# A Nanobody Against Ribosomal Protein bS6: A Case Study in Recognition

One tyrosine gives this site its character. It sits in a loop of the target, and in the modelled complex four residues of the nanobody converge on it: three are hydrophobic and one is an acid. A broad aromatic ring with a polar hydroxyl can accept both kinds of neighbour. The target is the small ribosomal subunit protein bS6 from Bacillota, a component of the bacterial ribosome. The binder is a nanobody, a single antibody domain that recognises its target mainly through three loops, CDR1, CDR2 and CDR3.

Every structure and every binding effect described here was calculated; none was measured at the bench.

Target sequence: MRAYELMYIIRPDLDDEAINDVIEKFNQLIANNGGEVVNVNRWGKRRLAYEIDDYREGYYVLEHFNGEPATERELERVLKITDAIIRHLITKKE

Starting nanobody sequence: QVQLQESGGGLVQAGGSLRLSCVASGRGSSILESVWFRQAPGKERKFVAAIMGGDTDYAESVKGRFTISRDNAKNTVHLQMNSLKPEDTAVYYCHSLIRRDFEFYWGKGTQVTVSS

Backbone model:
Amino acid sequence: MRAYELMYIIRPDLDDEAINDVIEKFNQLIANNGGEVVNVNRWGKRRLAYEIDDYREGYYVLEHFNGEPATERELERVLKITDAIIRHLITKKE
Amino acid sequence: QVQLQESGGGLVQAGGSLRLSCVASGRGSSILESVWFRQAPGKERKFVAAIMGGDTDYAESVKGRFTISRDNAKNTVHLQMNSLKPEDTAVYYCHSLIRRDFEFYWGKGTQVTVSS
Repeated sequence: MRAYELMYIIRPDLDDEAINDVIEKFNQLIANNGGEVVNVNRWGKRRLAYEIDDYREGYYVLEHFNGEPATERELERVLKITDAIIRHLITKKE
Repeated sequence: QVQLQESGGGLVQAGGSLRLSCVASGRGSSILESVWFRQAPGKERKFVAAIMGGDTDYAESVKGRFTISRDNAKNTVHLQMNSLKPEDTAVYYCHSLIRRDFEFYWGKGTQVTVSS
């Protein structure tokens, strides 16, 4: 397994329950694709560096996970097509 | 400690080109996302361009003329500015998200002056 960092920004107009559902969805996706979530930091609602799709704020989540290249690829694919995600970045720590 | 440094500004004739650089230094200073802003005298800072992973975004006023790019090996982000116009005159600031603490930092800015 290799160490990864995942940062993603959830649209701010979701309530707390919906935000939690999004976070759990991606944690489960990592687990289902040969990965293991190490920690999850909810940085919360913060102003964006610039306006994205008429949003001026976003809910930032930072995660560390262990996984394989296939874990990263599937996570990247699903993040790109999930409407609730404004932006994301996966970085290999290795 | 993390530091951002812009460079590449200067005086150029309209129609000319400049290449700005933003270099992050310090332990754990890998750039995760970088955003260029510009501020003309007496005006608010305005978004110019952003890069995060494989995604880029541009202000409408610079699309087709400016290109943002990343050199991971040198921990540097570049802004290639072509077909410069007098209205591009501003101090250009790099605003980058840094890996070590997942915080945004501002550079000190670099002056770009485009004369007619």

Residues are numbered sequentially along each chain, not by an antibody scheme. The central tyrosine is target Tyr50. Binder Val35, Phe47, Ala50 and Asp57 surrounded it, and Asp57 also formed a salt bridge with target Arg87. Close by, binder Met52 lay against target Met7, Arg87, His88 and Leu89. Binder Leu32 met Leu89, and binder Leu97 met Met7. CDR3 supplied the rest: Arg99 paired with target Glu5, Glu103 paired with target Arg46, Phe102 covered target Leu62, and Phe104 rested on target Ala49. The site therefore mixes greasy patches with charged residues of both signs.

In each trial, one mutation was compared with the parent sequence, meaning the best design found up to that point.

## Trial 1: serine in place of Arg99

This CDR3 mutation was predicted to be neutral, and the parent sequence was kept. Arg99 had formed a salt bridge with target Glu5 while also lying against target Lys93, a residue of like charge. Serine kept only slight contact with Glu5 and Leu62. Elsewhere in the model, binder Ser30 gained a hydrogen bond to Lys93 and binder Glu33 gained one to Tyr60, while Leu32 moved from Leu89 to Leu62 and Leu97 lost Met7. The new polar contacts may have offset the lost charge pair.

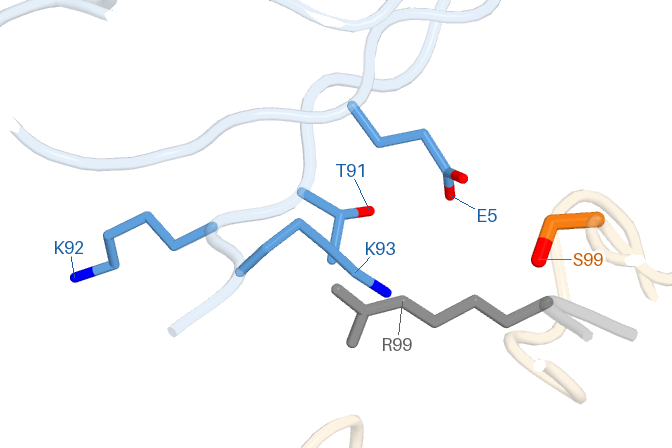
Serine in place of Arg99, with the old side chain in gray, the new one in orange and target residues Glu5, Thr91, Lys92 and Lys93 in blue. Only one of the repeated predictions is pictured each time, with dashes for its possible hydrogen bonds; the text follows the consensus of the predictions, so the two can differ.

## Trial 2: asparagine in place of Phe104

Swapping this CDR3 aromatic for a small polar side chain was predicted to be harmless, no better and no worse than the parent sequence, which stayed in place. Phe104 had rested on target Ala49, and asparagine made no lasting contact with the target. Alanine offers only a small surface, so the lost hydrophobic contact was probably worth little.

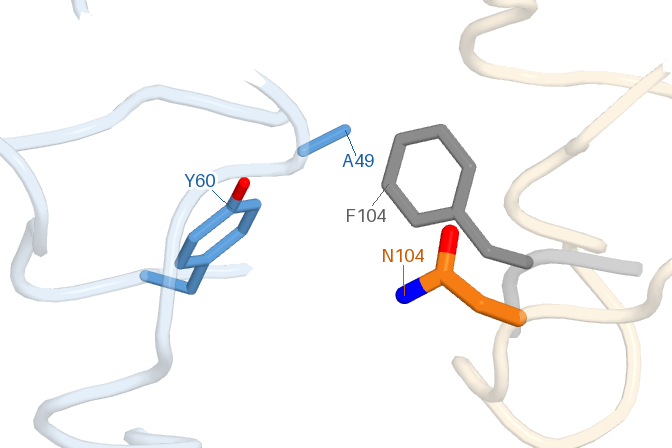
Asparagine in place of Phe104, shown with target residues Ala49 and Tyr60.

## Trial 3: aspartate in place of Leu97

Here the prediction was plainly deleterious, and the mutation was dropped. Leu97, in CDR3, had covered target Met7. The aspartate variant could not be placed reliably against the target, so its contacts cannot be compared with the old ones. A likely reason is that a negative charge is poorly suited to a position facing a hydrophobic methionine.

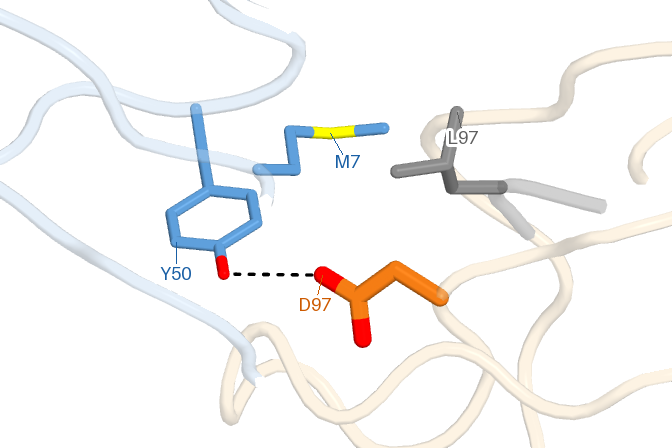
Aspartate in place of Leu97, shown with target residues Met7 and Tyr50.

## Trial 4: isoleucine in place of Glu33

This CDR1 mutation was predicted to be harmful, and the parent sequence was retained. Glu33 had made only marginal contact with target Tyr50, and the model of the variant was too uncertain to show what isoleucine would touch. The change removed a charged, polar side chain and put a hydrophobic one in its place, but the contacts do not explain why that should matter here.

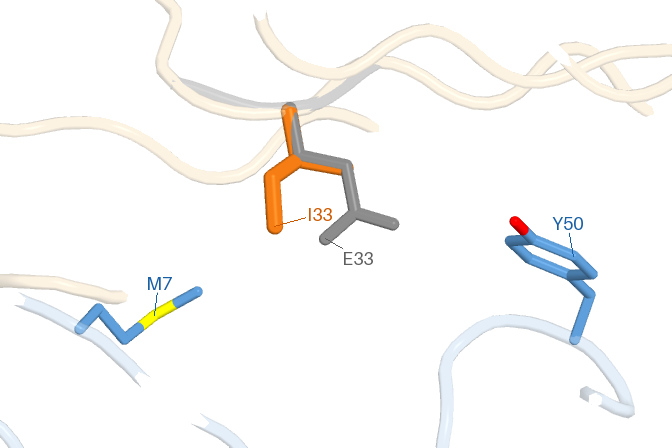
Isoleucine in place of Glu33, laid onto the pose of the earlier design, with target residues Met7 and Tyr50.

## Trial 5: asparagine in place of Asp57

The predicted effect was deleterious, so Asp57 remained. This CDR2 residue had lain against target Tyr50 and formed a salt bridge with target Arg87. Asparagine is close to aspartate in size and still polar, but it carries no charge. Losing the attraction to the positive arginine is the probable cause, although the variant had no dependable modelled position in which to check this.

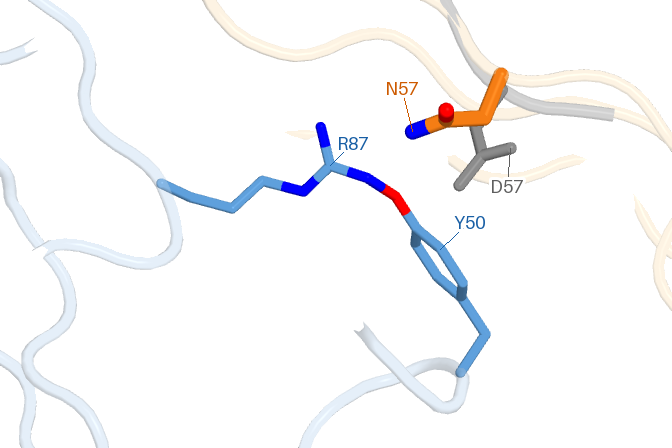
Asparagine in place of Asp57, shown with target residues Tyr50 and Arg87.

## Trial 6: isoleucine in place of Leu32

In CDR1, this exchange of one hydrophobic side chain for another was predicted to be neutral, and it was not carried forward. Leucine had sat against target Leu89; isoleucine made only light contact with Leu89 and Met7. Binder Leu97 also lost its contact with Met7 in this model. The two side chains are alike in size and greasiness, which may be why the prediction hardly moved.

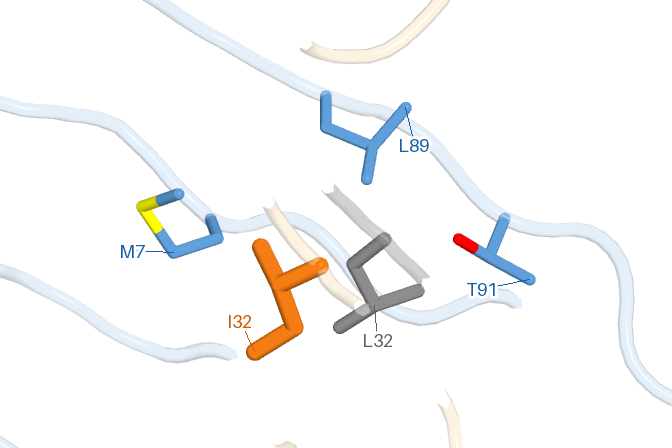
Isoleucine in place of Leu32, shown with target residues Met7, Leu89 and Thr91.

## Trial 7: serine in place of Phe104

A second small polar residue at position 104 was again predicted to be harmless, and the parent sequence did not change. Serine, like asparagine before it, reached no stable contact with the target, and the phenylalanine's contact with Ala49 was lost. The result fits the view that this contact contributed little to predicted binding.

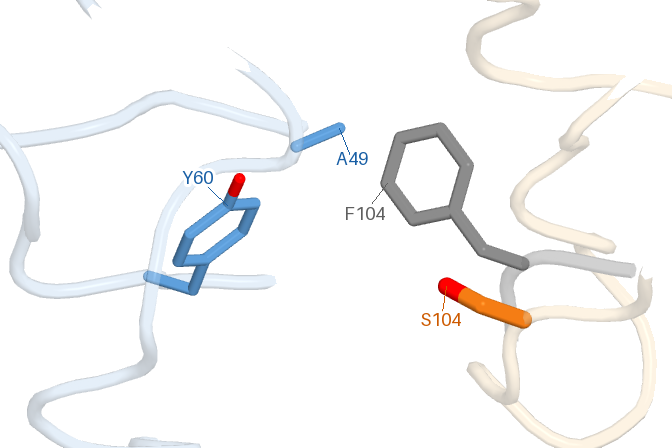
Serine in place of Phe104, shown with target residues Ala49 and Tyr60.

## Trial 8: tryptophan in place of Phe104

Enlarging the aromatic side chain at the same position was predicted to be neutral too, and phenylalanine stayed. Tryptophan kept the contact with target Ala49 but added no other. Extra aromatic surface seems to bring little when the partner is as small as alanine.

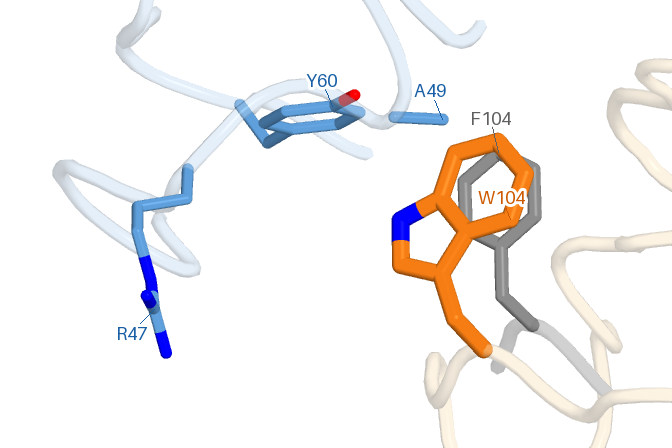
Tryptophan in place of Phe104, shown with target residues Arg47, Ala49 and Tyr60.

## Trial 9: alanine in place of Arg100

Trimming this CDR3 arginine was predicted to have no appreciable effect, and the parent sequence was kept. Neither arginine nor alanine held a lasting contact with the target, so there was little to lose directly. The model did show binder Leu32 losing its contact with target Leu89, without a matching change in predicted binding.

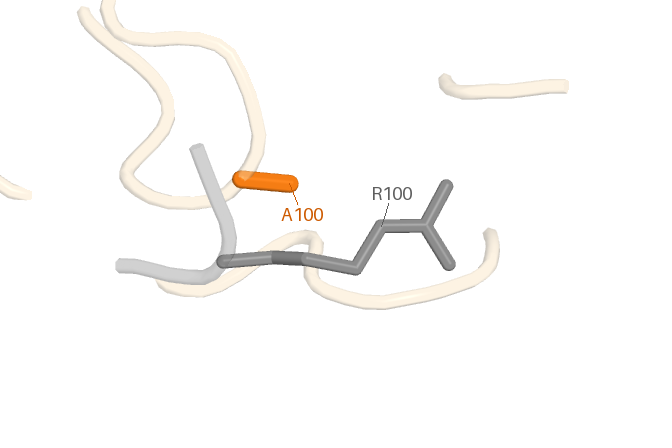
Alanine in place of Arg100, with no target residue close enough to be drawn.

## Trial 10: glutamate in place of Gly53

This mutation in CDR2 was predicted to be harmful and was set aside. Gly53 had only grazed target Leu89. Glutamate introduces both bulk and negative charge where there had been no side chain, next to a hydrophobic residue. Either could be at fault, and the variant's uncertain placement does not show which.

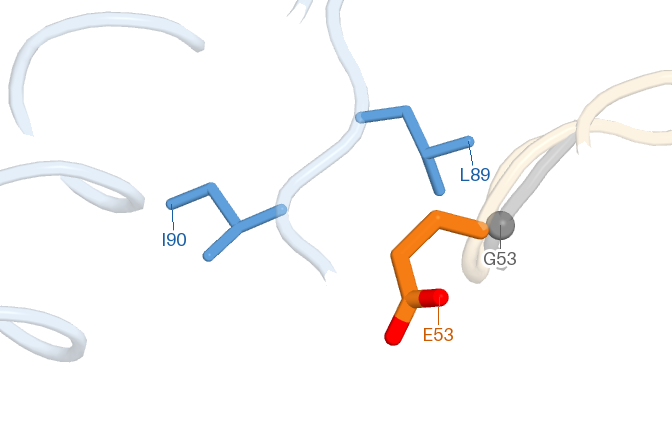
Glutamate in place of Gly53, shown with target residues Leu89 and Ile90.

## Trial 11: tryptophan in place of Gly53

With a large, uncharged aromatic at the same position, the prediction was once more deleterious, and glycine stayed. Again, no reliable arrangement at the interface emerged. Because a charged and an uncharged side chain both did badly, size is the simpler explanation: there may be little room here for anything beyond glycine.

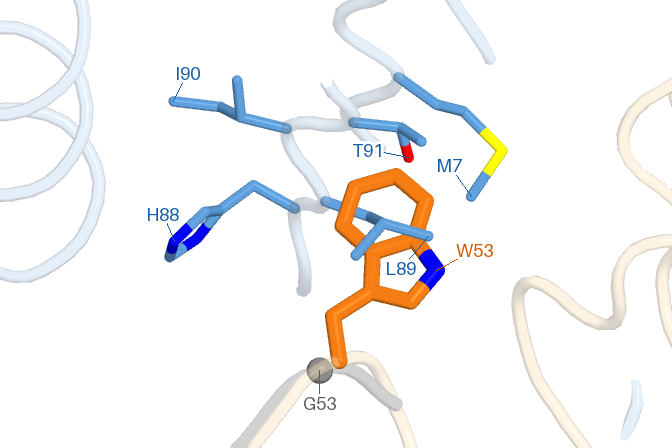
Tryptophan in place of Gly53, laid onto the pose of the earlier design, with target residues Met7, His88, Leu89, Ile90 and Thr91.

## Trial 12: tyrosine in place of Phe104

This mutation was predicted to be strongly beneficial, and the variant became the new parent sequence. Tyrosine kept phenylalanine's contact with target Ala49 and added a hydrogen bond to target Tyr60. The two side chains differ only by a hydroxyl group, so the new bond is the likely source of the gain. Asparagine and serine were polar but lost touch with the target, and tryptophan kept the contact without gaining the bond. Only tyrosine combined the two.

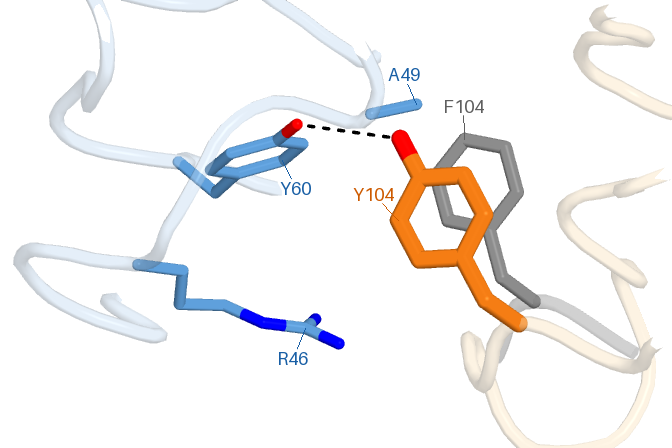
Tyrosine in place of Phe104, shown with target residues Arg46, Ala49 and Tyr60.

## Trial 13: methionine in place of Asp57

Measured against the new parent sequence, this mutation was predicted to be severely deleterious, and Asp57 was kept. Methionine can offer hydrophobic contact to target Tyr50 but cannot pair with the charge of target Arg87. The variant had no trustworthy placement, yet the result agrees with the asparagine trial: both replacements removed the negative charge, and methionine gave up the polarity as well.

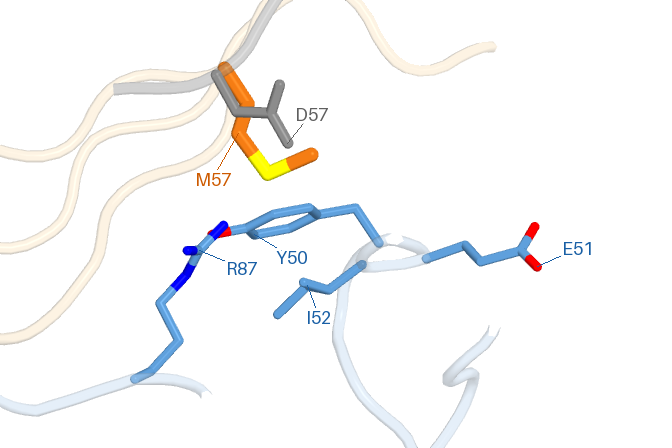
Methionine in place of Asp57, shown with target residues Tyr50, Glu51, Ile52 and Arg87.

## Trial 14: tryptophan in place of Asp55

This CDR2 mutation was predicted to be clearly beneficial, and it was carried forward alongside Tyr104. Asp55 had made only slight contact with target Arg87. Tryptophan lay across both Arg87 and His88, and its side chain formed a hydrogen bond to the backbone of His88. A broad aromatic surface that can also hydrogen bond probably suits this pair better than a short acid, and neighbouring Asp57 was still present to answer the arginine's charge.

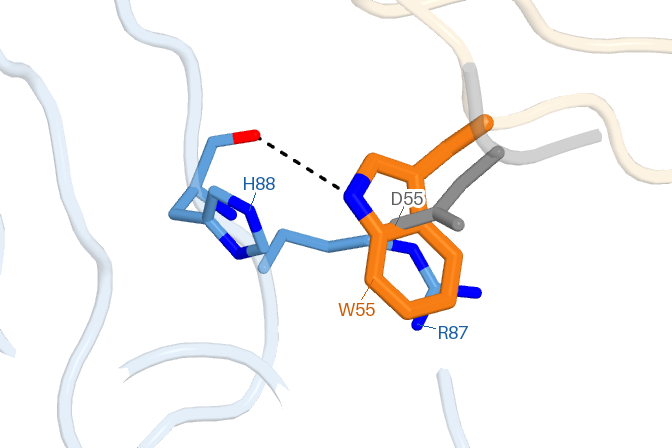
Tryptophan in place of Asp55, shown with target residues Arg87 and His88.

## Trial 15: isoleucine in place of Phe102

In CDR3, this mutation was predicted to be neutral, so the parent sequence stood. Phe102 had covered target Met7, Trp43, Tyr60 and Leu62, while its backbone formed a hydrogen bond to target Arg46. Isoleucine kept only Trp43 among the side chain contacts, but the backbone bond survived. That bond and the remaining hydrophobic contact may have been enough to hold the prediction level.

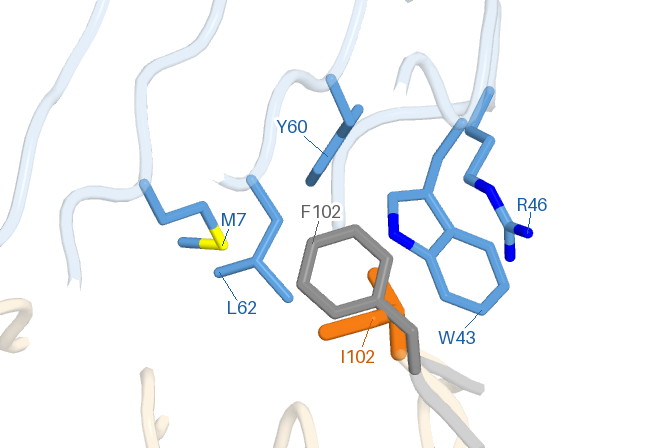
Isoleucine in place of Phe102, shown with target residues Met7, Trp43, Arg46, Tyr60 and Leu62.

## Trial 16: phenylalanine in place of Leu97

Replacing this leucine with a larger hydrophobic residue was predicted to be deleterious, and leucine was retained. Phenylalanine still lay against target Met7, so the listed contacts do not account for the loss. The added bulk may be less well accommodated, but that remains a guess.

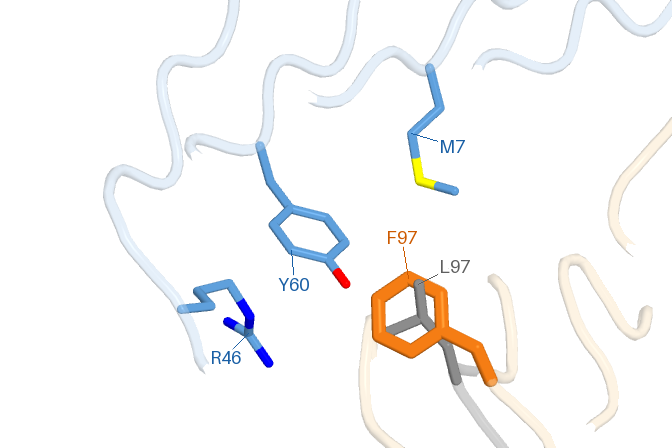
Phenylalanine in place of Leu97, shown with target residues Met7, Arg46 and Tyr60.

## Trial 17: isoleucine in place of Ser30

This CDR1 mutation was predicted to be neutral, and serine stayed. Neither side chain made a lasting contact with the target, which fits the absence of any effect.

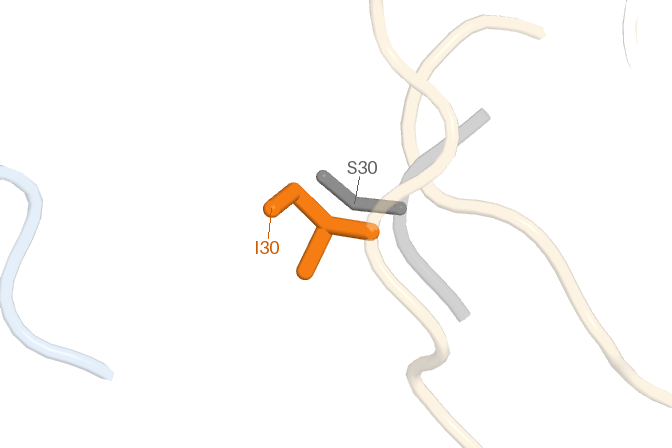
Isoleucine in place of Ser30, with no target residue close enough to be drawn.

## The final design

The best design carried two mutations, tyrosine in place of Phe104 and tryptophan in place of Asp55. It was predicted to bind far better than the starting nanobody, though its modelled interface earned only moderate confidence.

Final nanobody sequence: QVQLQESGGGLVQAGGSLRLSCVASGRGSSILESVWFRQAPGKERKFVAAIMGGWTDYAESVKGRFTISRDNAKNTVHLQMNSLKPEDTAVYYCHSLIRRDFEYYWGKGTQVTVSS

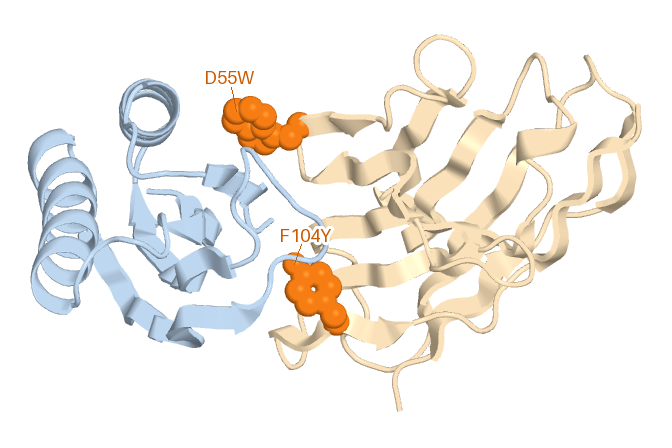
The whole final complex, with the target in pale blue, the binder in pale orange, and the side chains that differ from the start, Tyr104 and Trp55, as orange spheres.

## What this target wants from a binder

The predictions favor a binder that meets target Tyr50 and Arg87 together. Position 57 should carry an acid: aspartate reached both residues, and neither a neutral polar nor a hydrophobic replacement was tolerated. Binder Val35, Phe47 and Ala50 complete the surroundings of Tyr50, but they were never varied, so their importance is inferred from contact alone.

Position 55 favored tryptophan, which covered target Arg87 and His88 and added a hydrogen bond. No other aromatic was tried there. Position 104 favored tyrosine, the one residue tested that both touched target Ala49 and bonded to target Tyr60. Aromaticity alone or polarity alone brought no gain.

Position 97 favored leucine against target Met7; a charge and a larger ring were both predicted to be harmful, the second for reasons the contacts leave open. Position 53 is best left as glycine, since both larger side chains did badly. Glu33 also seems worth keeping, although its role is unclear.

Other positions were more forgiving. Position 32 accepted isoleucine for leucine, and position 102 accepted isoleucine for phenylalanine, so a hydrophobic residue is a reasonable choice at each. Arg99 could become serine despite its salt bridge with target Glu5, a reminder that a visible contact is not always a decisive one. Changes at positions 30 and 100, which lay away from the target, made no difference.

The broader lesson is to match the whole character of a neighbour, both its surface and its polar groups, and to avoid removing the acid opposite Arg87 or crowding the glycine near Leu89.